# Reading a Helical, Charged Surface: Nanobody Substitutions Against a Ribosomal Subunit Interface Protein

Target, the ribosomal subunit interface protein from *Staphylothermus*: MRKTRIKTLNLNLEEIKLEDLANIIEYVEEHVREYLEQVLPPKSEYDIIVKITHEGDKITLFLDIGVKAGYIDIMNYNKILGDAINEARRIFERELRKYKQVEKVSTQ

Starting nanobody, numbered sequentially along the chain: QVQLQESGGGLVQPGGSLRLSCAASGSVDSIFYTGWYRQPPGKQREWVATIFDAGATNYADSVKGRFAISRDNAKNTVYLQMNDLKPEDTAVYYCNAKEPRAESWGQGTQVTVSS

A model of the two together, with the target as the first chain:
Amino acid sequence: MRKTRIKTLNLNLEEIKLEDLANIIEYVEEHVREYLEQVLPPKSEYDIIVKITHEGDKITLFLDIGVKAGYIDIMNYNKILGDAINEARRIFERELRKYKQVEKVSTQ
Amino acid sequence: QVQLQESGGGLVQPGGSLRLSCAASGSVDSIFYTGWYRQPPGKQREWVATIFDAGATNYADSVKGRFAISRDNAKNTVYLQMNDLKPEDTAVYYCNAKEPRAESWGQGTQVTVSS
């Protein structure tokens, strides 16, 4: 079972550096890992891919989560993956809002 | 650093209900999840329920359908509604909160279900 989500935010951030993005990546990954450890059976196999890019006023989160599931539990795992992605998105957005946005030159 | 304070424990008859509260203070915006654990007499501490930042919940099999965890963000308080209580639910109940680099625990509140 695998779910991929791409979330793009249009935020022109004044004070964010590459090391800040790396810390946010680790923070998001840690939150997703903690969630999966709580909700998945013991010794479950999973992988988490988190990528954040910053290009101009666009901040993009790429999140891809894979869980090796038993065939009888497919619907339960689909819900778990959806909830994990929603948890990650919320943390991503919260962490980014801690950085000051650059005032825009035009309002049109 | 988060500080946690439980309340709402007490003595109740089998089949009764209680609501536990866990009030959080300090650096509450950094919490990944808040959970409830319990320690029955003479036994090890065991996990009961967890609520995550975006609202996902998870429960131990022994309490599914009887207990409900919820959160009031305005009060920075997490609740455990315990229904259809049984003698085996007798324990000290602890609240915990997980942050990126820290874990905080309350002092516990006693729940006694008399048989």

The structures and the outcomes below were all computed; none was measured in a laboratory.

## The first and second loops together

The first mutant carried four substitutions in the starting design: Phe32→Leu and Tyr33→His in the first loop (CDR1), and Phe52→Leu and Asn58→His in the second (CDR2). Phe32 had rested against the target's Tyr27, Glu30 and His31, and Phe52 against its Tyr35, Gln38 and Glu87. Tyr33 had only grazed the target's Glu34 and Gln38. The side chain of Asn58 had hydrogen-bonded to the backbone of the target's Gln38 and touched its Val39. The mutant was a poorer predicted binder, so the starting design remained the running best. No reliable placement was predicted, so new contacts cannot be described. Two aromatic rings were lost at once, which may have mattered, but the four effects cannot be separated.

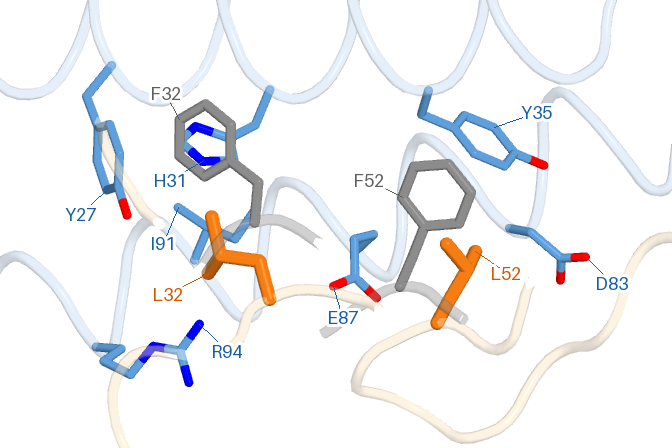
Close-up of Phe32→Leu and Phe52→Leu, with old side chains in gray, new ones in orange and target residues, including Tyr27, His31, Tyr35 and Glu87, in blue. Dashes in these pictures mark polar contacts in a single prediction; the text goes by what most predictions agree on, which may be fewer bonds.

The second mutant combined Asp29→Trp in CDR1 with Thr50→Ser in CDR2. The backbone of Asp29 had hydrogen-bonded to the target's Arg94, and Thr50 had hydrogen-bonded to its Gln38. The pair was predicted to destabilize the complex, and the running best stood. Again the prediction settled on no trustworthy pose. Ser keeps the hydroxyl of Thr, so the bulky Trp is the likelier culprit, though nothing here isolates it.

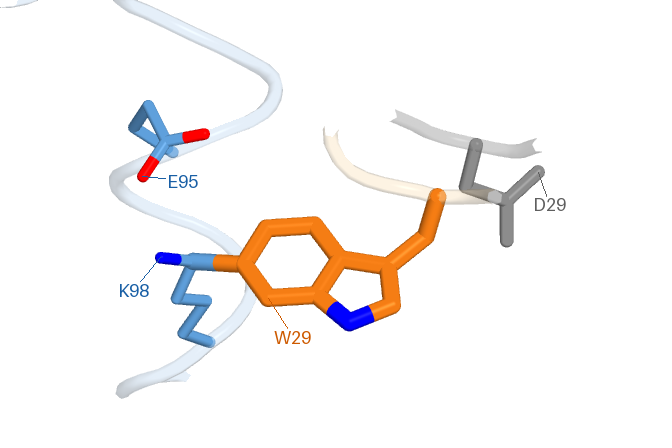
Close-up of Asp29→Trp near the target's Glu95 and Lys98.

The third mutant took Asp29→Gly, Phe52→Met, Gly55→Gln and Asn58→Phe together. Asp29 and Gly55 had both worked through their backbones, bonding to the target's Arg94 and Glu87 respectively. Phe52 had covered the target's Tyr35, Gln38 and Glu87, while Asn58 had held the backbone of Gln38. By the computed score the mutant was inferior, and it was set aside. Its contacts could not be assigned with confidence. Exchanging a polar Asn for a large hydrophobic ring, and a Gly for a longer side chain, may have disturbed the fit, but the blame is shared.

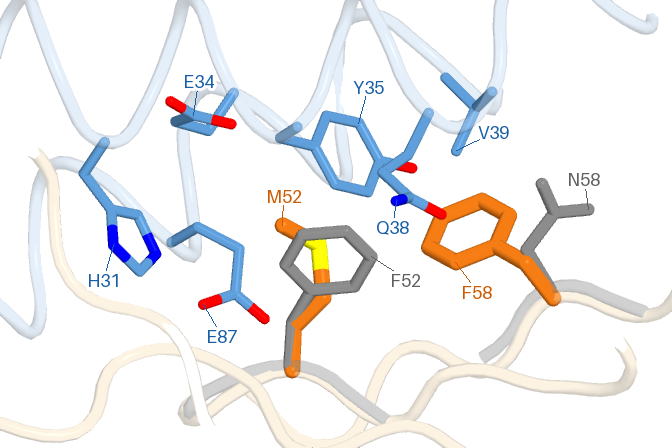
Close-up of Phe52→Met and Asn58→Phe, laid onto the earlier design's pose, near the target's His31, Tyr35, Gln38 and Val39.

The fourth mutant joined Tyr33→Trp to three CDR2 substitutions: Phe52→Asn, Asp53→Thr and Ala56→Lys. Asp53 had formed salt bridges with the target's Arg90 and Arg94, and its backbone had bonded to Glu87 and Arg90. Ala56 had sat against the target's Tyr35 and Asp83, with a backbone hydrogen bond to Glu87. Tyr33 and Phe52 had the contacts already described. This mutant, too, was a poorer predicted binder and did not replace the running best. No dependable pose emerged. Thr cannot supply the negative charge that Asp offered the two arginines, which is one possible reason among several.

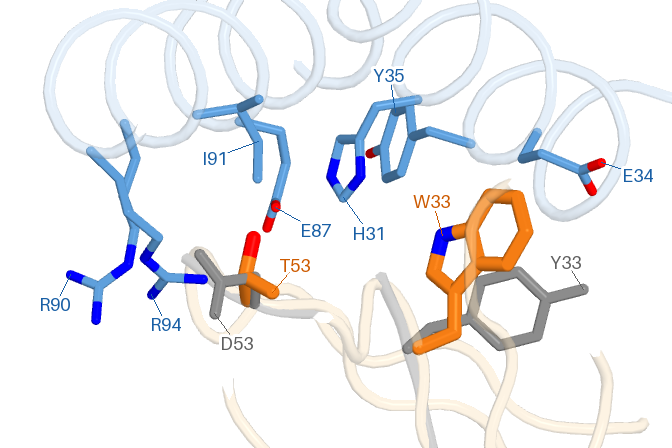
Close-up of Asp53→Thr and Tyr33→Trp, laid onto the earlier design's pose, near the target's Glu34, Glu87, Arg90 and Arg94.

## Position 98 in the third loop

The next mutant had a single substitution, Lys98→Asn, in the binder's third loop (CDR3). Lys98 had made only slight contact with the target's Glu30 and Glu34. Even so, the change was predicted to destabilize the complex, and the starting design was kept. The new contacts could not be resolved. Asn is neutral, so the likely cost was the loss of a positive charge beside two acidic residues.

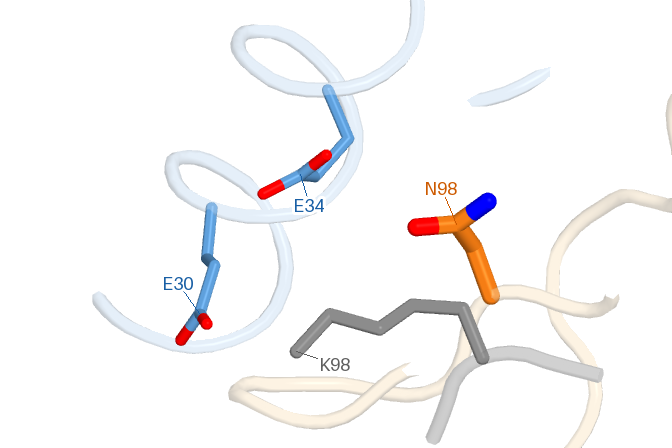
Close-up of the binder's Lys98→Asn near the target's Glu30 and Glu34.

## Position 33 in the first loop

Tyr33→Ser was then tested alone. In the running best, Tyr33 lay at the margin of the target's Glu34 and Gln38. The mutant was inferior by the predicted score and was not carried forward. No firm pose was available for Ser33. So slight a contact does not fully explain the loss, though Ser is much smaller than Tyr and may have left space unfilled.

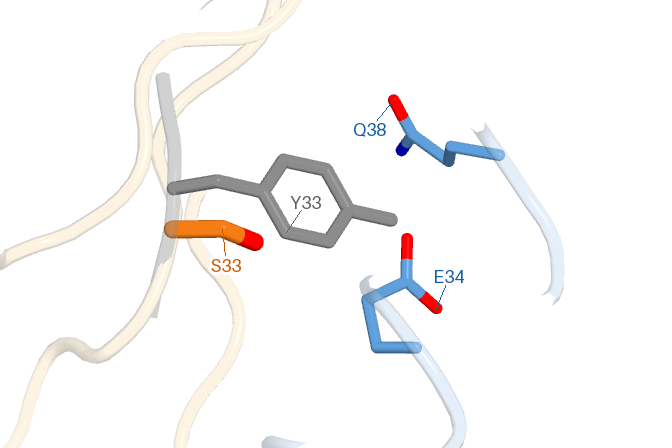
Close-up of Tyr33→Ser near the target's Glu34 and Gln38.

The same residue was next replaced by His, again alone: Tyr33→His. The result was a predicted tie, and the running best was left unchanged. His33 hydrogen-bonded to the target's Glu34, and elsewhere the binder's Arg101 gained a salt bridge with the target's Glu26. His is still an aromatic ring but more polar than Tyr, so the new hydrogen bond may have offset what the Tyr had provided.

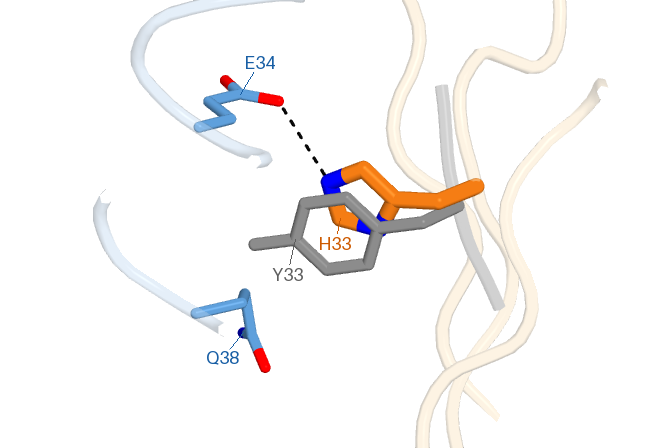
Close-up of Tyr33→His near the target's Glu34 and Gln38.

## The second loop at positions 53 and 54

Asp53→Phe was a single substitution in CDR2. As noted, Asp53 had formed salt bridges with the target's Arg90 and Arg94, along with backbone hydrogen bonds to Glu87 and Arg90. The mutant was a far better predicted binder and became the running best. Phe53 kept the backbone bond to Glu87 and lay across the target's Arg90, Ile91 and Arg94. Ala54 also gained contact with the target's Asn86, and Arg101 paired with its Glu26. A broad hydrophobic ring probably suits Ile91 and the carbon-rich parts of the arginine side chains better than a small charged group does.

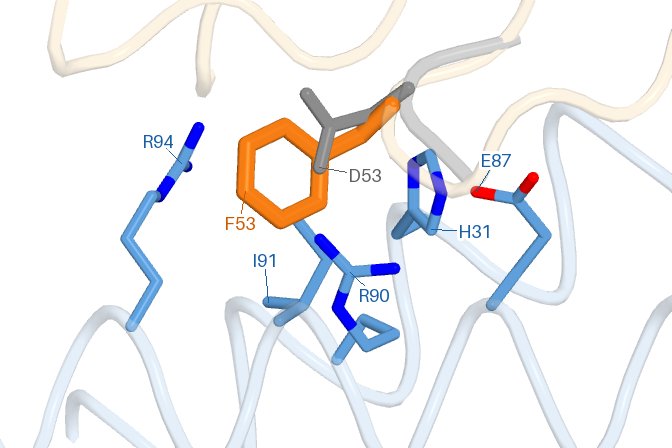
Close-up of Asp53→Phe near the target's Glu87, Arg90, Ile91 and Arg94.

Next came Ala54→Tyr, made on the Phe53 design. Ala54 had fitted against the target's Asn86, Glu87 and Arg90, with its backbone bonded to Glu87. The mutant was predicted to be far inferior, and the Phe53 design stayed in place. The placement of Tyr54 could not be trusted. Ala is small and closely surrounded, so a large ring probably had no room.

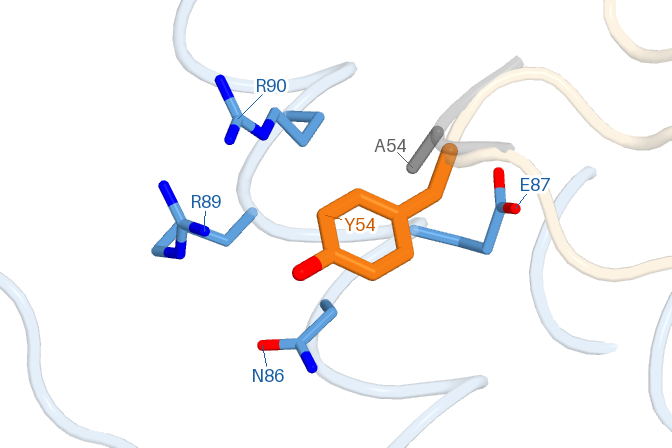
Close-up of Ala54→Tyr near the target's Asn86, Glu87 and Arg90.

## The first loop and position 100

Four substitutions came together in the next mutant: Ser30→Glu, Phe32→Leu and Tyr33→His in CDR1, and Pro100→Leu in CDR3. Ser30 had only brushed the target's Arg94. Phe32 had covered the target's Glu30, His31 and Ile91, Tyr33 had touched Glu34, and Pro100 had met Tyr27. The mutant was predicted to stabilize the complex and became the running best. Glu30 hydrogen-bonded to the target's Tyr27 and formed a salt bridge with its Lys98, although it also lay near the like-charged Glu95. Leu32 kept His31 and Ile91, His33 kept Glu34, and Leu100 reached Glu26, Tyr27 and Glu30. The new salt bridge is a plausible contributor, but this mutant alone cannot apportion the gain.

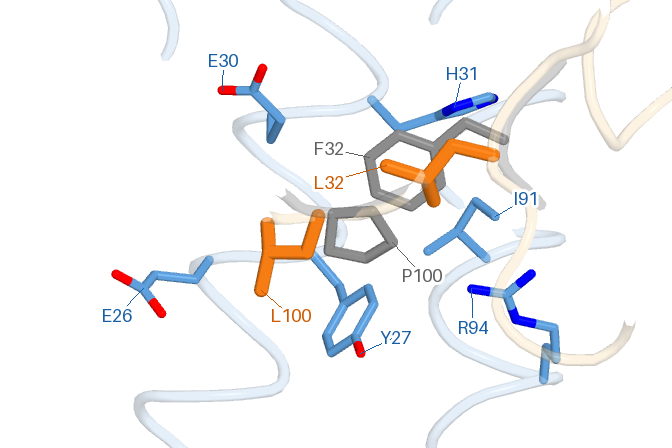
Close-up of Phe32→Leu and Pro100→Leu near the target's Tyr27, Glu30, His31 and Ile91.

The following mutant reversed two of those changes, Glu30→Ser and Leu32→Phe, while keeping His33 and Leu100. At stake were Glu30's bonds to the target's Tyr27 and Lys98, and Leu32's contacts with His31 and Ile91. The mutant was a poorer predicted binder, so Glu30 and Leu32 were retained. Ser30 again barely met the target's Arg94. Phe32 touched Tyr27, Glu30 and His31, and His33 lost its contact with Glu34. The lost charge pairing with Lys98 probably outweighed the larger ring, though only the pair was tested.

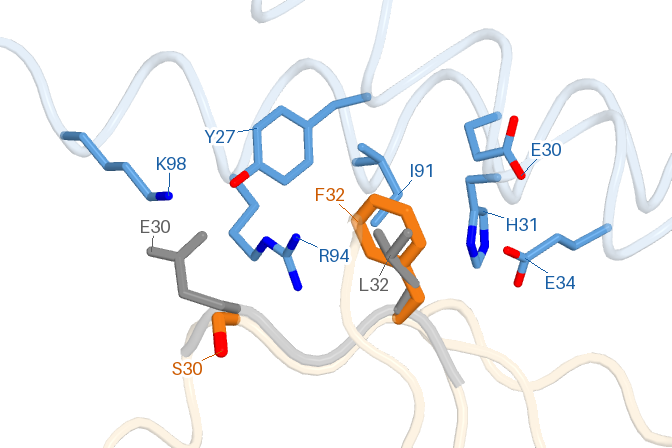
Close-up of Leu32→Phe and Glu30→Ser near the target's Tyr27, His31, Ile91 and Lys98.

## The second loop from 52 to 58

Phe52→Leu and Ala54→Asp were introduced together. Phe52 by now spanned the target's His31, Glu34, Tyr35, Gln38 and Glu87, while Ala54 fitted against Glu87 and Arg90 and bonded to Glu87 through its backbone. The double mutant was far inferior by the predicted score, and the running best held. It had no dependable pose. Placing an acidic Asp beside the target's Glu87 may have caused repulsion, and Leu lacks the aromatic ring of Phe; the two effects remain entangled.

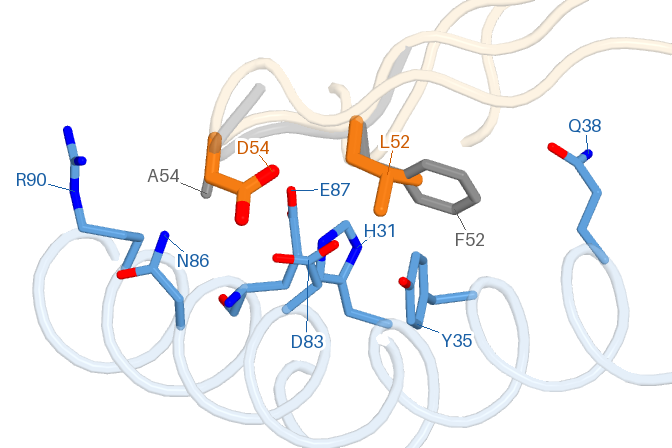
Close-up of Phe52→Leu and Ala54→Asp, laid onto the earlier design's pose, near the target's Tyr35, Gln38, Glu87 and Arg90.

Phe53→Met was tested alone. Phe53 had covered the target's Arg90, Ile91 and Arg94. The change was predicted to destabilize the complex, and Phe53 was kept. Met53 held the backbone bond to Glu87 and the contacts with Arg90 and Ile91, but not the one with Arg94. Elsewhere, His33 lost Glu34 and Leu100 lost Glu26. Met is hydrophobic but lacks a flat aromatic face, which may be why it covered less.

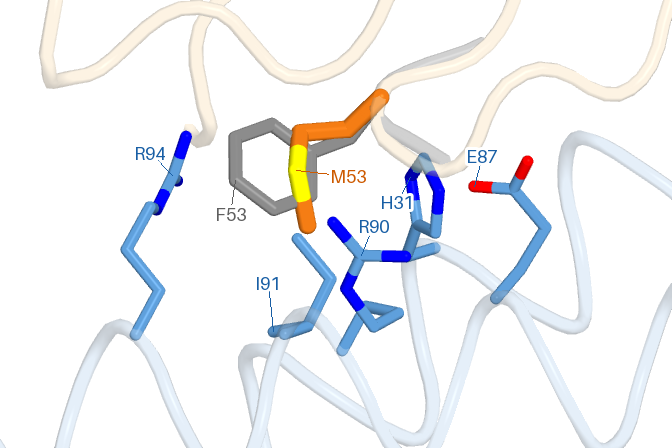
Close-up of Phe53→Met near the target's Glu87, Arg90, Ile91 and Arg94.

The next mutant paired Ala56→Ser with Asn58→Ala. Ala56 had touched the target's Tyr35 and Glu87 and bonded to Glu87 through its backbone. Asn58 had bonded to the backbone of Gln38 and met Val39. The pair was a better predicted binder and became the running best. Ser56 kept the contacts of Ala56 and added a hydrogen bond to Glu87; Ala58 rested on Gln38 alone, and Leu32 lost His31. The added hydroxyl beside an acidic residue is a reasonable explanation, but the share due to Ala58 is unknown.

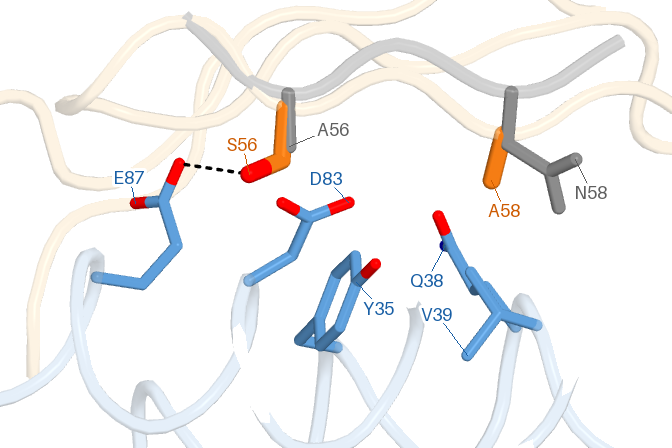
Close-up of Ala56→Ser and Asn58→Ala near the target's Tyr35, Gln38, Val39 and Glu87.

Ser56→Gly then removed that side chain by itself. Ser56 had touched the target's Tyr35 and Glu87 and made both its backbone bond and the additional hydrogen bond to Glu87. The mutant was inferior by the predicted score, and Ser56 remained. Gly56 kept only the backbone bond. The loss fits the absence of any side chain to touch Tyr35 or Glu87.

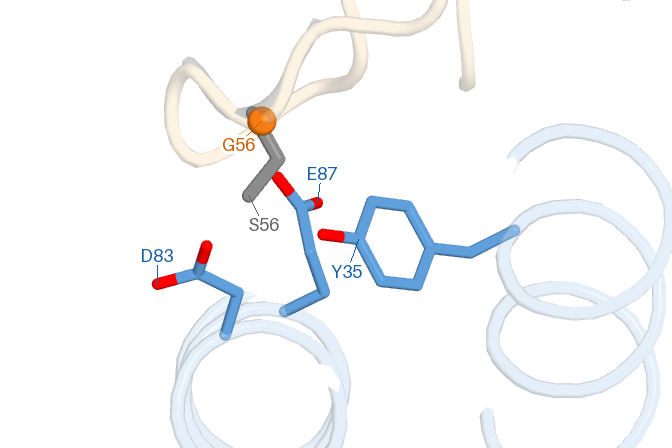
Close-up of Ser56→Gly near the target's Tyr35, Asp83 and Glu87.

## Position 101 in the third loop

Arg101→Tyr was a single substitution in CDR3, where Arg101 had formed a salt bridge with the target's Glu26. The mutant was predicted to bind about equally well, and the running best was unchanged. Tyr101 hydrogen-bonded to Glu26 and lay against it. A polar aromatic side chain apparently compensated for the lost charge.

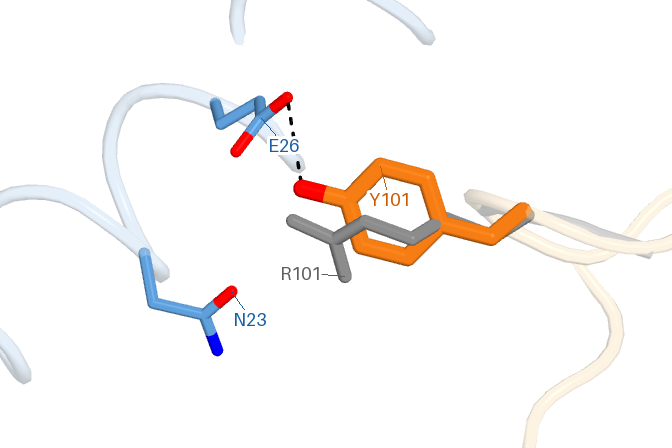
Close-up of Arg101→Tyr near the target's Asn23 and Glu26.

## The first and second loops revisited

Ala54→Gly and Ala58→Gly were combined in one mutant. Ala54 had rested on the target's Glu87 and Arg90, with a backbone bond to Glu87, and Ala58 had rested on Gln38. The mutant was a far poorer predicted binder and was not adopted. Gly54 kept only the backbone bond, Gly58 hardly met the target, and the whole binder shifted. Glu30 exchanged its links to the target's Tyr27 and Lys98 for a salt bridge with Arg94. Losing two small hydrophobic contacts, and gaining the flexibility of Gly, may have loosened the loop.

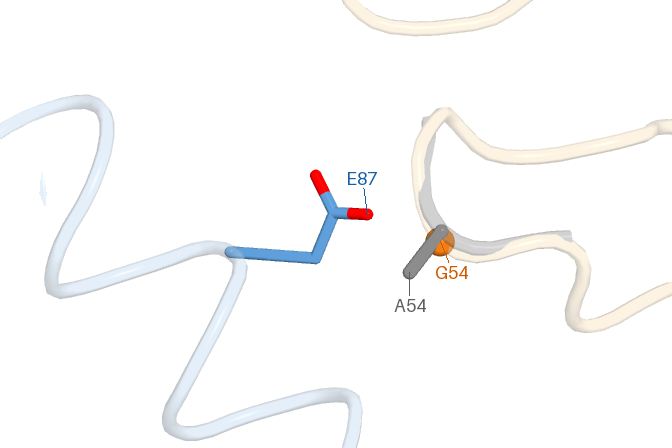
Close-up of Ala54→Gly near the target's Glu87, with the old binder laid onto the new pose.

Another mutant combined Ile31→Leu in CDR1 with Ser56→Asp in CDR2. Ile31 had bonded to the target's Arg94 through its backbone, and Ser56 had its established contacts with Tyr35 and Glu87. The pair was predicted to destabilize the complex severely, and the running best stood. Leu31 only skimmed Arg94, while Asp56 sat close to the target's Asp83 and Glu87. Repulsion between these negative charges is a likely cause, though the change at position 31 may also have contributed.

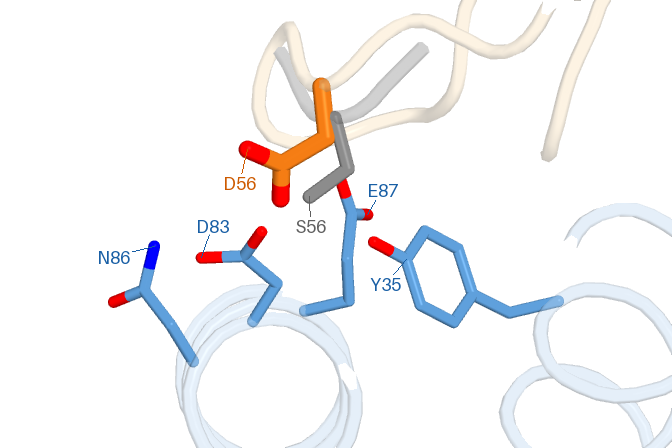
Close-up of Ser56→Asp near the target's Tyr35, Asp83 and Glu87.

Ser56→Met was tested alone against the same Ser56 contacts. It was a poorer predicted binder, and Ser56 was kept. Met56 touched the target's Tyr35, Asp83 and Glu87 and retained the backbone bond, but lost the additional hydrogen bond to Glu87. Arg101 gained a hydrogen bond to the target's Asn23. A hydrophobic side chain beside two acidic residues probably could not replace the polar contact of Ser.

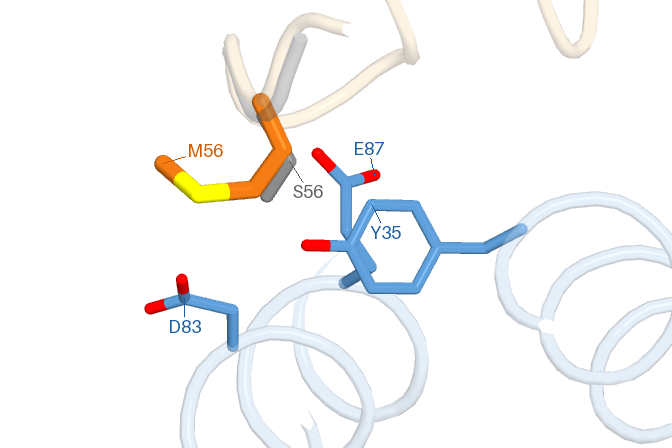
Close-up of Ser56→Met near the target's Tyr35, Asp83 and Glu87.

The overall best was therefore the design carrying Ser30→Glu, Phe32→Leu, Tyr33→His, Asp53→Phe, Ala56→Ser, Asn58→Ala and Pro100→Leu, a far better predicted binder than the start: QVQLQESGGGLVQPGGSLRLSCAASGSVDEILHTGWYRQPPGKQREWVATIFFAGSTAYADSVKGRFAISRDNAKNTVYLQMNDLKPEDTAVYYCNAKELRAESWGQGTQVTVSS

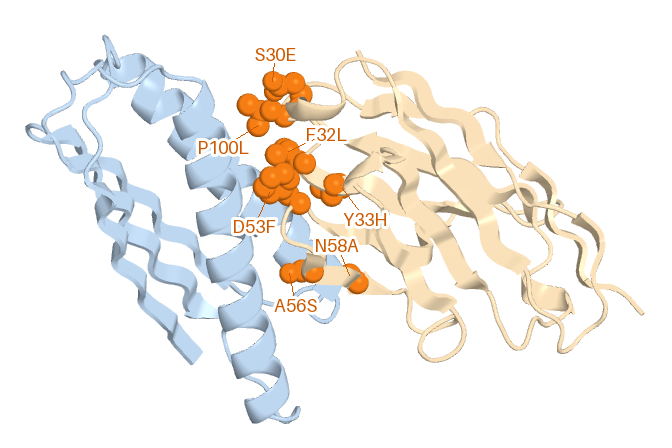
The whole final complex, with the target in pale blue, the binder in pale orange and the side chains that differ from the start as orange spheres.

## What this target wants from a binder

The predictions favor a second loop that lies closely against the target's helices. Position 53 carries the clearest lesson: Phe, over the target's Arg90, Ile91 and Arg94, was far better than Asp and also better than Met. Position 52 appears to want its Phe, since every mutant that replaced it did worse, though always alongside other changes. Position 54 wants a small Ala: Tyr alone was far worse, and Asp and Gly each appeared in poor pairs.

At position 56, beside the target's Asp83 and Glu87, Ser was favored over Gly and Met, while Asp fared badly in a pair. Ala58 was accepted together with Ser56, so its own value is unproven.

In the first loop, Glu30 and Leu32 were favored as a pair, with Glu30 facing the target's Lys98. Position 33 tolerated Tyr or His, but not Ser. In the third loop, Lys98 was favored over Asn near the target's acidic Glu30 and Glu34, and either Arg or Tyr served at position 101 beside Glu26. Leu100 belongs to the best design but was never isolated.

The things to avoid are added negative charge near Asp83 and Glu87, bulk at position 54, and the loss of the aromatic ring at position 53.